# Antibody variants against a bacterial cupin domain-containing protein

Target, a bacterial cupin domain-containing protein: MSTEFSKGKVAIVGQSEDLNWFNTLPGEQMAIRVHSRDVGGAFTIIEVRVPPFIGPPLHYHEEREEIFEVLEGRFRFHCAGEEFEVTPGRSVVVPRNSVHGWVNLGPEAARLLFTFVSLINHSKQMKR

Starting antibody Fv, each chain numbered sequentially: VH: EVQLVQSGAEVKKPGESLKISCKGSGYNFTKSVIGWVRQMPGKGLEWMGFILVGKSDTNYAPSFQGQVTISADKSISTAYLQWSSLKASDTAMYYCARQSDGRYFRLYVSWGQGTLVTVSS VL: DIQMTQSPSSLSASVGDRVTITCRASQSIVGLLAWYQQKPGKAPKLLIYAASRLQSGVPSRFSGSGSGTDFTLTISSLQPEDFATYYCQQTLKLPWTFGQGTKVEIK

This is the structural model for those sequences.
């Protein structure tokens, strides 16, 4: 993968239009805005289009933090035993090893921006 | 194929302890959320709580908090429901169920066959 | 806790009948409602999720509708294997409560 990520020299401009959408599960689509290989494995930024009343089961990740931003719609999050609603303008940071999940409250499809962050592991970058 | 196989029926007296089991196969047990559902005789379904196995992270319905213990042993792919002191009102069918692994819903898509617990003098 | 109330508690029907079961939540659950089928002596089986989405492998004669507090499960043409008890469940807020059940019996 690319090791050419320049420290502070050239900005990386993530895509927001003409994205390559792929189907992940029925009605759910994802597109990569910033691929990890373009930033030396430091993070990935993904947009998810989420059908009404859909979301993952409770889960956790051992080797990455996740940052969620609601672009459109309203979500209910569960994190470490607490539940709360999130609308555009707020960020949710889920630490590694924290049990979490979320669901689109509808009634419309919603958009969620989703960043994986993997600190200090250039040569042992998390595999998909 | 995902399967959840529960331990057999139990006949107990009030005050006795009991631990029933739910053994899973066909999926990644450590990443799984296993829930427990009570069904009292002639009654409907009651959600009791769940465990996320890999972190032993539990969540109980308020009416079951402190009444039962949900646990798991990931080395043998088994979840447990346990009472320290049974009451006659604990007589019921108990189901374990696995939450979907997909990027969907908080739903129970695989269920064990049930364990009948009878508590009487 | 969000209470779920089903109607009717039971009904009798013949093969081929259209059957409608309702479920009411004590507060809005938006569309986070599931339907389960349970046959005597068997574990529940998921039929419908997100109010109207059909679970894989479930016959198309089953359908769900509704939002907010009022929801409906419909069986368009009842089959012999559909005689069972049906439960709704809200999945918006913990604890994820079930309705009391609706028993569908052969007439």
């Amino acid at each position: 993968m690319s090791t050419e990520f320049s420290k502070g020299k050239v900005a990386i401009v993530g895509q927001s239009e003409d994205l390559n959408w792929f189907n992940t599960l029925p009605g759910e689509q994802m597109a990569i805005r910033v691929h990890s290989r373009d930033v030396g494995g430091a993070f990935t930024i993904i947009e998810v289009r989420v059908p009404p009343f859909i979301g993952p089961p409770l889960h956790y990740h051992e080797e990455r933090e996740e940052i969620f931003e609601v672009l459109e719609g309203r979500f209910r999050f569960h994190c470490a035993g607490e539940e709360f609603e999130v609308t555009p303008g707020r960020s949710v940071v889920v630490p590694r090893n924290s049990v979490h999940g979320w669901v689109n409250l509808g009634p419309e499809a919603a958009r969620l921006l989703f960043t994986f962050v993997s600190l200090i592991n250039h040569s042992k970058q998390m595999k998909r | 194929e995902v399967q959840l196989v529960q331990s057999g029926a139990e006949v107990k007296k009030p005050g006795e302890s009991l631990k029933i089991s739910c053994k899973g196969s066909g999926y990644n047990f450590t990443k799984s959320v296993i829930g427990w559902v009570r069904q009292m005789p002639g009654k409907g379904l009651e959600w009791m709580g769940f465990i996320l196995v890999g972190k032993s992270d539990t969540n109980y319905a308020p009416s079951f908090q402190g009444q039962v213990t949900i646990s798991a042993d990931k080395s043998i792919s088994t979840a447990y429901l346990q009472w320290s002191s049974l009451k006659a009102s604990d007589t019921a069918m108990y189901y374990c169920a696995r939450q979907s692994d997909g990027r969907y819903f908080r739903l129970y898509v695989s269920w064990g066959q049930g364990t009948l617990v009878t508590v009487s003098s | 806790d969000i209470q779920m109330t089903q109607s009717p508690s039971s009904l009798s029907a013949s093969v081929g009948d259209r059957v409608t079961i309702t479920c009411r939540a004590s507060q809005s659950i938006v569309g986070l409602l599931a339907w389960y089928q349970q046959k005597p002596g068997k574990a529940p089986k998921l039929l419908i999720y997100a109010a109207s989405r059909l679970q894989s492998g479930v016959p198309s004669r089953f359908s769900g509708s509704g939002s907010g507090t009022d929801f409906t499960l419909t069986i368009s043409s009842l089959q012999p294997e559909d005689f069972a008890t049906y439960y709704c469940q809200q999945t918006l807020k913990l604890p994820w409560t079930f309705g009391q059940g609706t028993k569908v019996e052969i007439k």

All structures and effects here came from prediction rather than measurement, and real binding may differ.

## Heavy L52->F / Q99->E

Heavy L52->F / Q99->E was predicted to strengthen binding, and this variant became the parent. In CDR-H2, F52 kept leucine's contacts with target L58, H59, Y60 and V99, a loop patch that plausibly suited a broad aromatic ring. In CDR-H3, E99 gave up glutamine's contact with target P57 and its hydrogen bond to the L58 backbone. Heavy R106 also lost a salt bridge to target E83, so the contacts alone did not explain the gain.

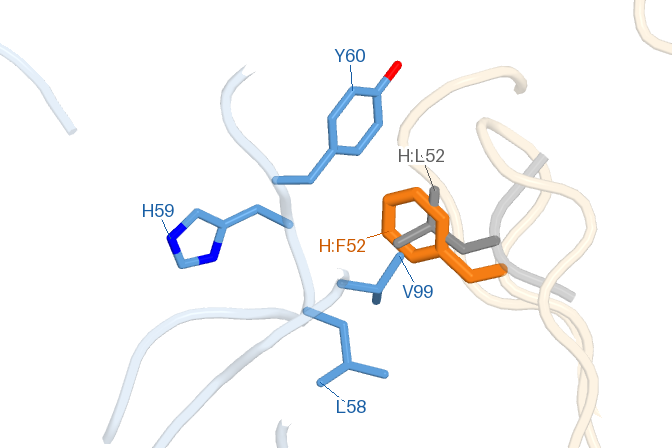
Heavy L52->F beside target L58, H59, Y60 and V99, with the old side chain gray, the new one orange and target residues blue. Each close-up shows one of several predicted models, with close polar atoms joined by dashes; a bond that most other predictions lack is treated as absent in the text.

## Heavy V33->I / D101->S

Predicted affinity was lower with heavy V33->I / D101->S, so the parent stayed. Position 33 in CDR-H1 still rested against target L58, and position 101 in CDR-H3 still only grazed P57. Extra bulk or the lost charge may have mattered, but the contacts showed no cause.

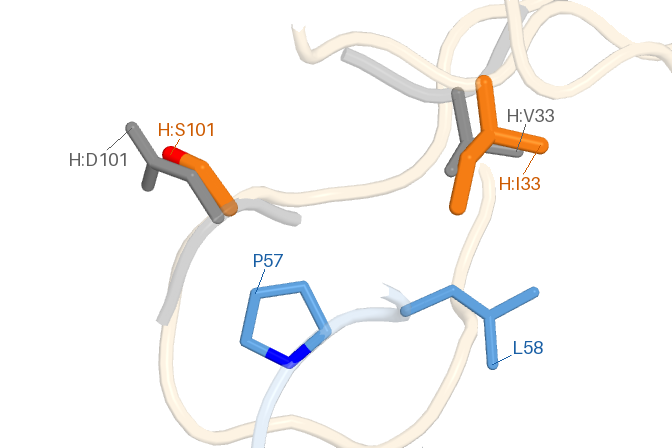
Heavy V33->I / D101->S with target P57 and L58.

## Light L92->K / L94->F

Light L92->K / L94->F, both in CDR-L3, was predicted to weaken binding greatly and was dropped. K92 kept its backbone hydrogen bond to target R76 but traded packing there for an L105 contact and a salt bridge to E85. F94 still touched target E83 but lost the backbone hydrogen bond that leucine made to it in the parent, a possible cost.

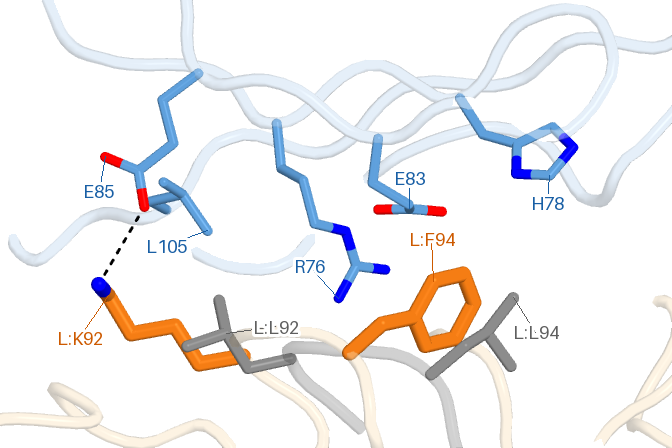
Light L92->K / L94->F with target R76, H78, E83, E85 and L105.

## Heavy S100->G / F105->P

Heavy S100->G / F105->P was predicted to boost binding, and both CDR-H3 changes were carried forward. Position 100 remained at the fringe of target P57. Where phenylalanine had touched target W102 and V103, proline touched G55 and V103, and neighboring heavy Y104 gained target F53. Glycine permits unusual backbone angles and proline restricts them, so together they may have settled the loop into a better fit.

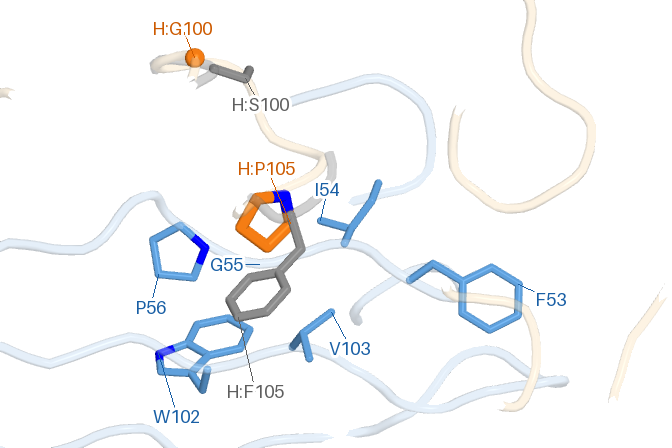
Heavy S100->G / F105->P with target F53, I54, G55, P56, W102 and V103.

## Heavy G100->I / light L32->F

With heavy G100->I / light L32->F, predicted affinity was much lower, and the parent was kept. I100, like glycine, hardly reached target P57. In CDR-L1, F32 added target L105 to leucine's contacts with F53 and V103, but light V30, A50 and L92 lost packing on target L105, F53 and R76, respectively. The ring may have crowded its neighbors, or isoleucine may have strained CDR-H3.

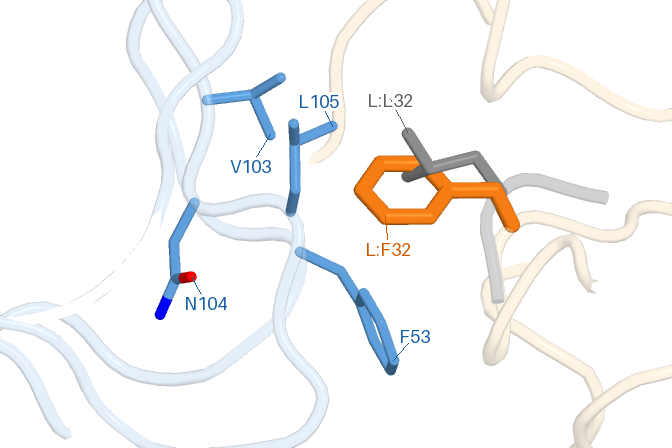
Light L32->F with target F53, V103, N104 and L105.

## Heavy F52->G / P105->D

Heavy F52->G / P105->D was predicted to diminish binding sharply and was discarded. Without the ring, position 52 lost target L58, H59 and Y60 and only brushed V99. D105 replaced proline's packing on target G55 and V103 with a backbone hydrogen bond to G55. Lost nonpolar contact at either site probably outweighed the new polar bonds.

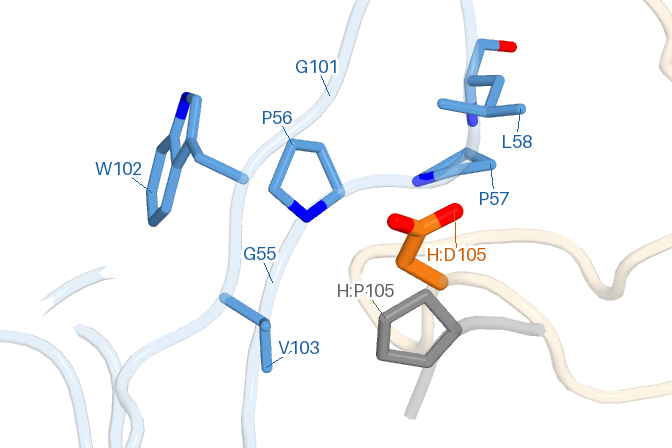
Heavy P105->D with target G55, P56, P57, L58, G101, W102 and V103.

## Heavy F50->S / light L94->R

Predicted affinity fell steeply with heavy F50->S / light L94->R, and neither change was retained. In CDR-H2, small, polar S50 lost phenylalanine's contact with target L58. Light R94 gained a salt bridge to target E83 and a hydrogen bond to H78 but, like F94 earlier, lost the backbone bond to E83. Pairing charges apparently could not offset these losses.

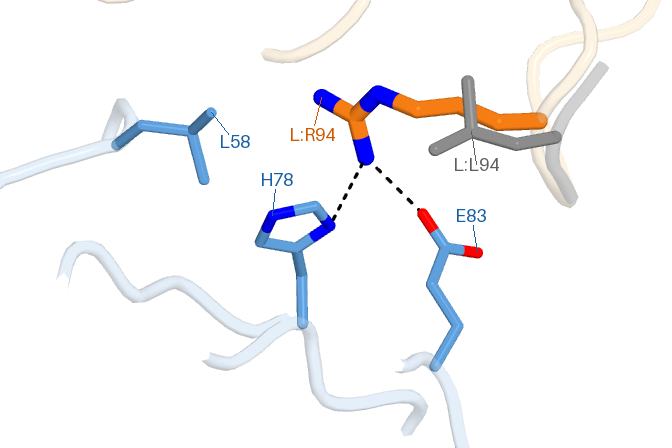
Light L94->R with target L58, H78 and E83.

## Heavy R103->G / Y104->F

Heavy R103->G / Y104->F left predicted affinity about the same, so the parent remained. G103 lost arginine's packing on target L25 and I54 but kept the backbone hydrogen bond to G55. F104 touched target F53 and I54 just as tyrosine had. The arginine side chain and tyrosine hydroxyl therefore seemed dispensable.

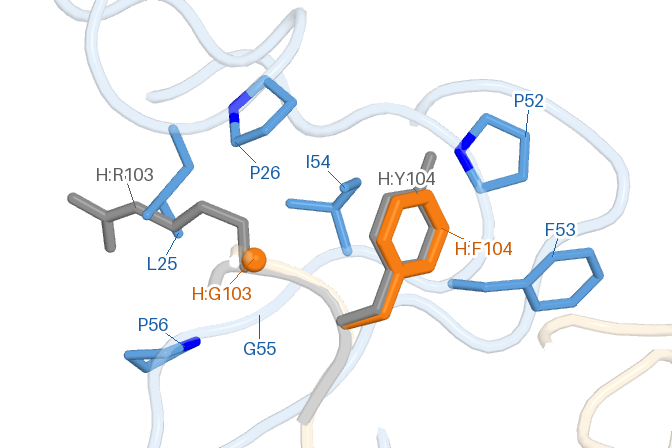
Heavy R103->G / Y104->F with target L25, P26, P52, F53, I54, G55 and P56.

## Heavy F50->M / light L92->M

Heavy F50->M / light L92->M made little difference to predicted affinity and was not adopted. Heavy M50 only skimmed target L58 and H78, whereas phenylalanine had packed against L58. Light M92 kept the backbone bond to target R76 while shifting its packing to L105. Flexible, nonpolar methionine appeared a tolerable substitute at both sites.

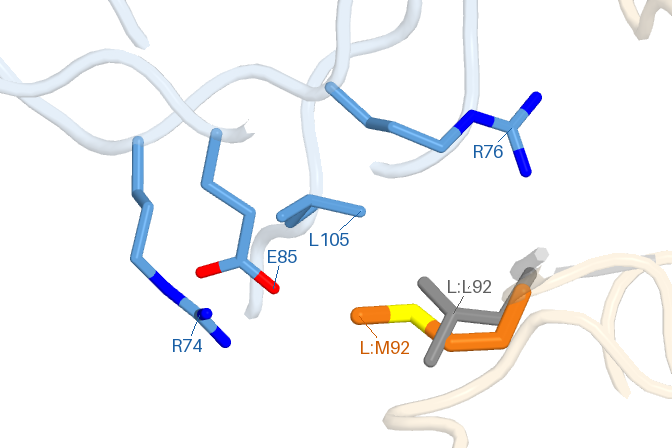
Light L92->M with target R74, R76, E85 and L105.

## Heavy Y104->I / R106->T

The CDR-H3 pair heavy Y104->I / R106->T was predicted to weaken binding substantially and was set aside. I104 kept target I54 and gained a backbone bond to G55, but lost F53. Short T106 lost arginine's contact with target L58. Since F104 had been tolerated, an aromatic ring beside target F53 may have mattered, though the loss at 106 could also have been responsible.

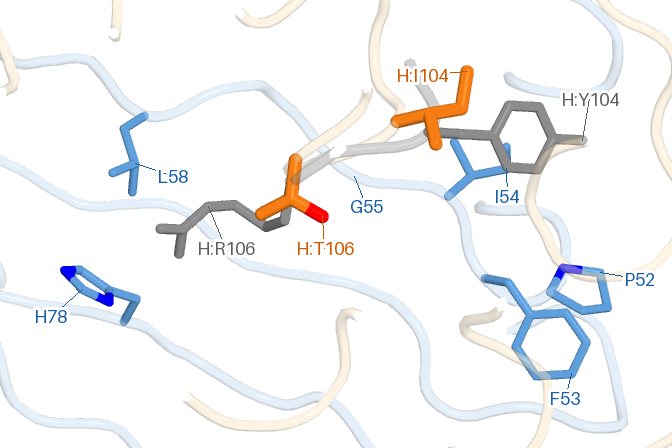
Heavy Y104->I / R106->T with target P52, F53, I54, G55, L58 and H78.

## Heavy V33->W / K55->T

For heavy V33->W / K55->T, predicted affinity was far lower than the parent's, and the variant was dropped. W33 touched only target L58, as valine had, so its bulk brought no new partner. In CDR-H2, lysine had lain along target Y60, N97 and V99 and hydrogen-bonded to N97, while threonine reached only V99. Crowding at 33 or lost reach at 55 could explain the decline.

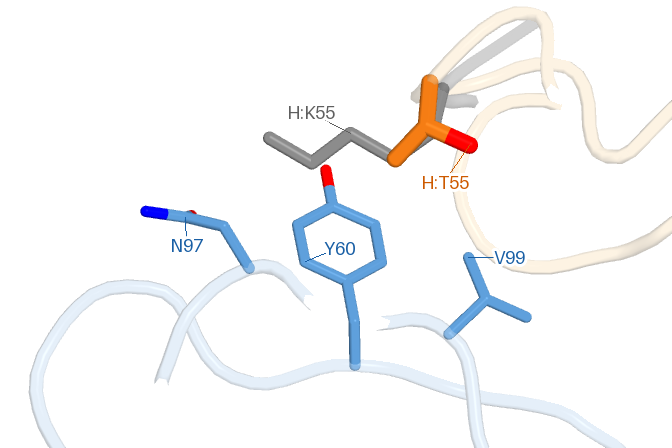
Heavy K55->T with target Y60, N97 and V99.

## Heavy F52->Q / D57->S

Heavy F52->Q / D57->S, both in CDR-H2, was predicted to diminish binding markedly, leaving the parent in place. Q52 kept target Y60 and V99 but lost L58 and H59, while S57 touched V99 as aspartate had. Together with G52, this suggested that the patch needed a sizable hydrophobic residue, although neither change was tested alone.

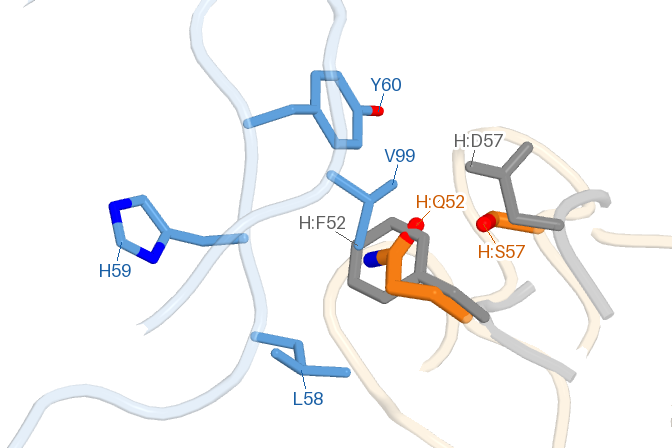
Heavy F52->Q / D57->S with target L58, H59, Y60 and V99.

## Heavy R103->T / light L92->Y

Predicted affinity was essentially unchanged by heavy R103->T / light L92->Y, and the parent stood. Heavy T103 kept arginine's contacts, including the backbone bond to target G55, and added P26. Light Y92 preserved both interactions with target R76, adding L105 and a hydrogen bond to E85. These additions brought no evident benefit, perhaps because the backbone bonds mattered more.

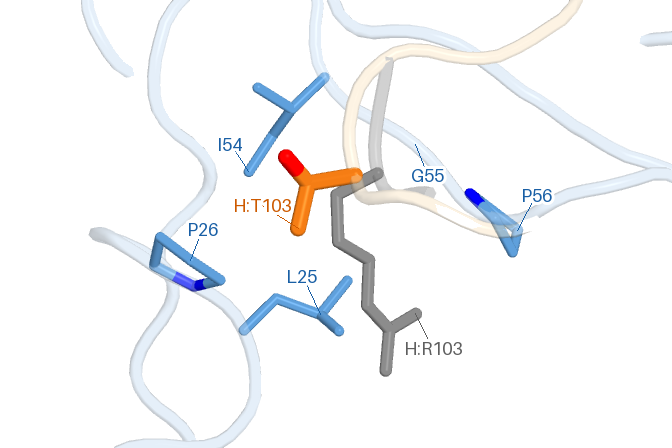
Heavy R103->T with target L25, P26, I54, G55 and P56.

## Heavy P105->L / light L92->T

Heavy P105->L / light L92->T was predicted to weaken binding severely and was not kept. Heavy L105 added target P57 to proline's contacts, but heavy R103 lost target L25 and its G55 backbone bond, and heavy Y104 lost F53. Light T92 kept its backbone bond to target R76 but no longer packed there. Heavy Y104 had also lost F53 with D105, suggesting that proline helped position the loop.

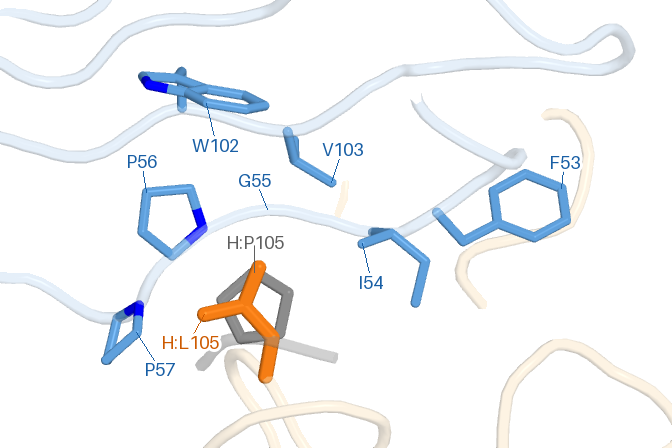
Heavy P105->L with target F53, I54, G55, P56, P57, W102 and V103.

## The resulting design and the target's preferences

The best design carried heavy L52->F / Q99->E / S100->G / F105->P. Its predicted affinity was much higher than the starting antibody's, and its interface was modelled with confidence.

Final sequence: VH: EVQLVQSGAEVKKPGESLKISCKGSGYNFTKSVIGWVRQMPGKGLEWMGFIFVGKSDTNYAPSFQGQVTISADKSISTAYLQWSSLKASDTAMYYCAREGDGRYPRLYVSWGQGTLVTVSS VL: DIQMTQSPSSLSASVGDRVTITCRASQSIVGLLAWYQQKPGKAPKLLIYAASRLQSGVPSRFSGSGSGTDFTLTISSLQPEDFATYYCQQTLKLPWTFGQGTKVEIK

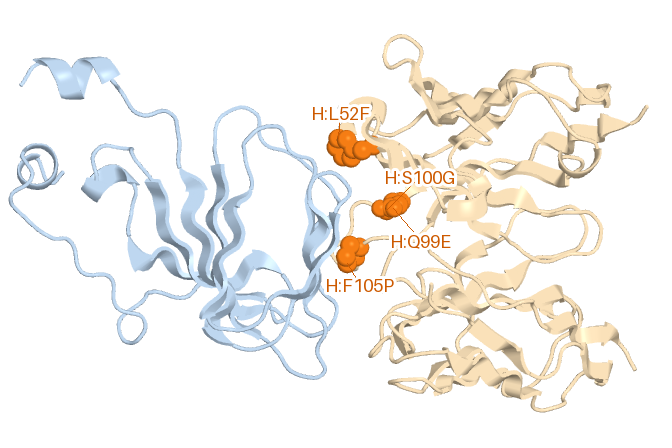
The final complex, with the target pale blue, the antibody pale orange and the changed side chains as orange spheres.

Because changes came in pairs, each preference remained an inference. Around target L58, H59, Y60, N97 and V99, the predictions favored phenylalanine at heavy 52, a large nonpolar residue at heavy 50, compact valine at heavy 33 and long lysine at heavy 55. Around target F53, I54, G55 and V103, they favored heavy G100 and P105, an aromatic ring at heavy 104 and leucine at light 32. Heavy 103 tolerated varied side chains while its backbone bond held. Along target R76 and E83, they favored leucine at light 94 and accepted leucine, methionine or tyrosine at light 92.

The predictions argued against small or polar replacements at heavy 50 and 52, added bulk at heavy 33, shortening heavy 55 or 106, replacing heavy P105, and trading snug packing or backbone hydrogen bonds for salt bridges.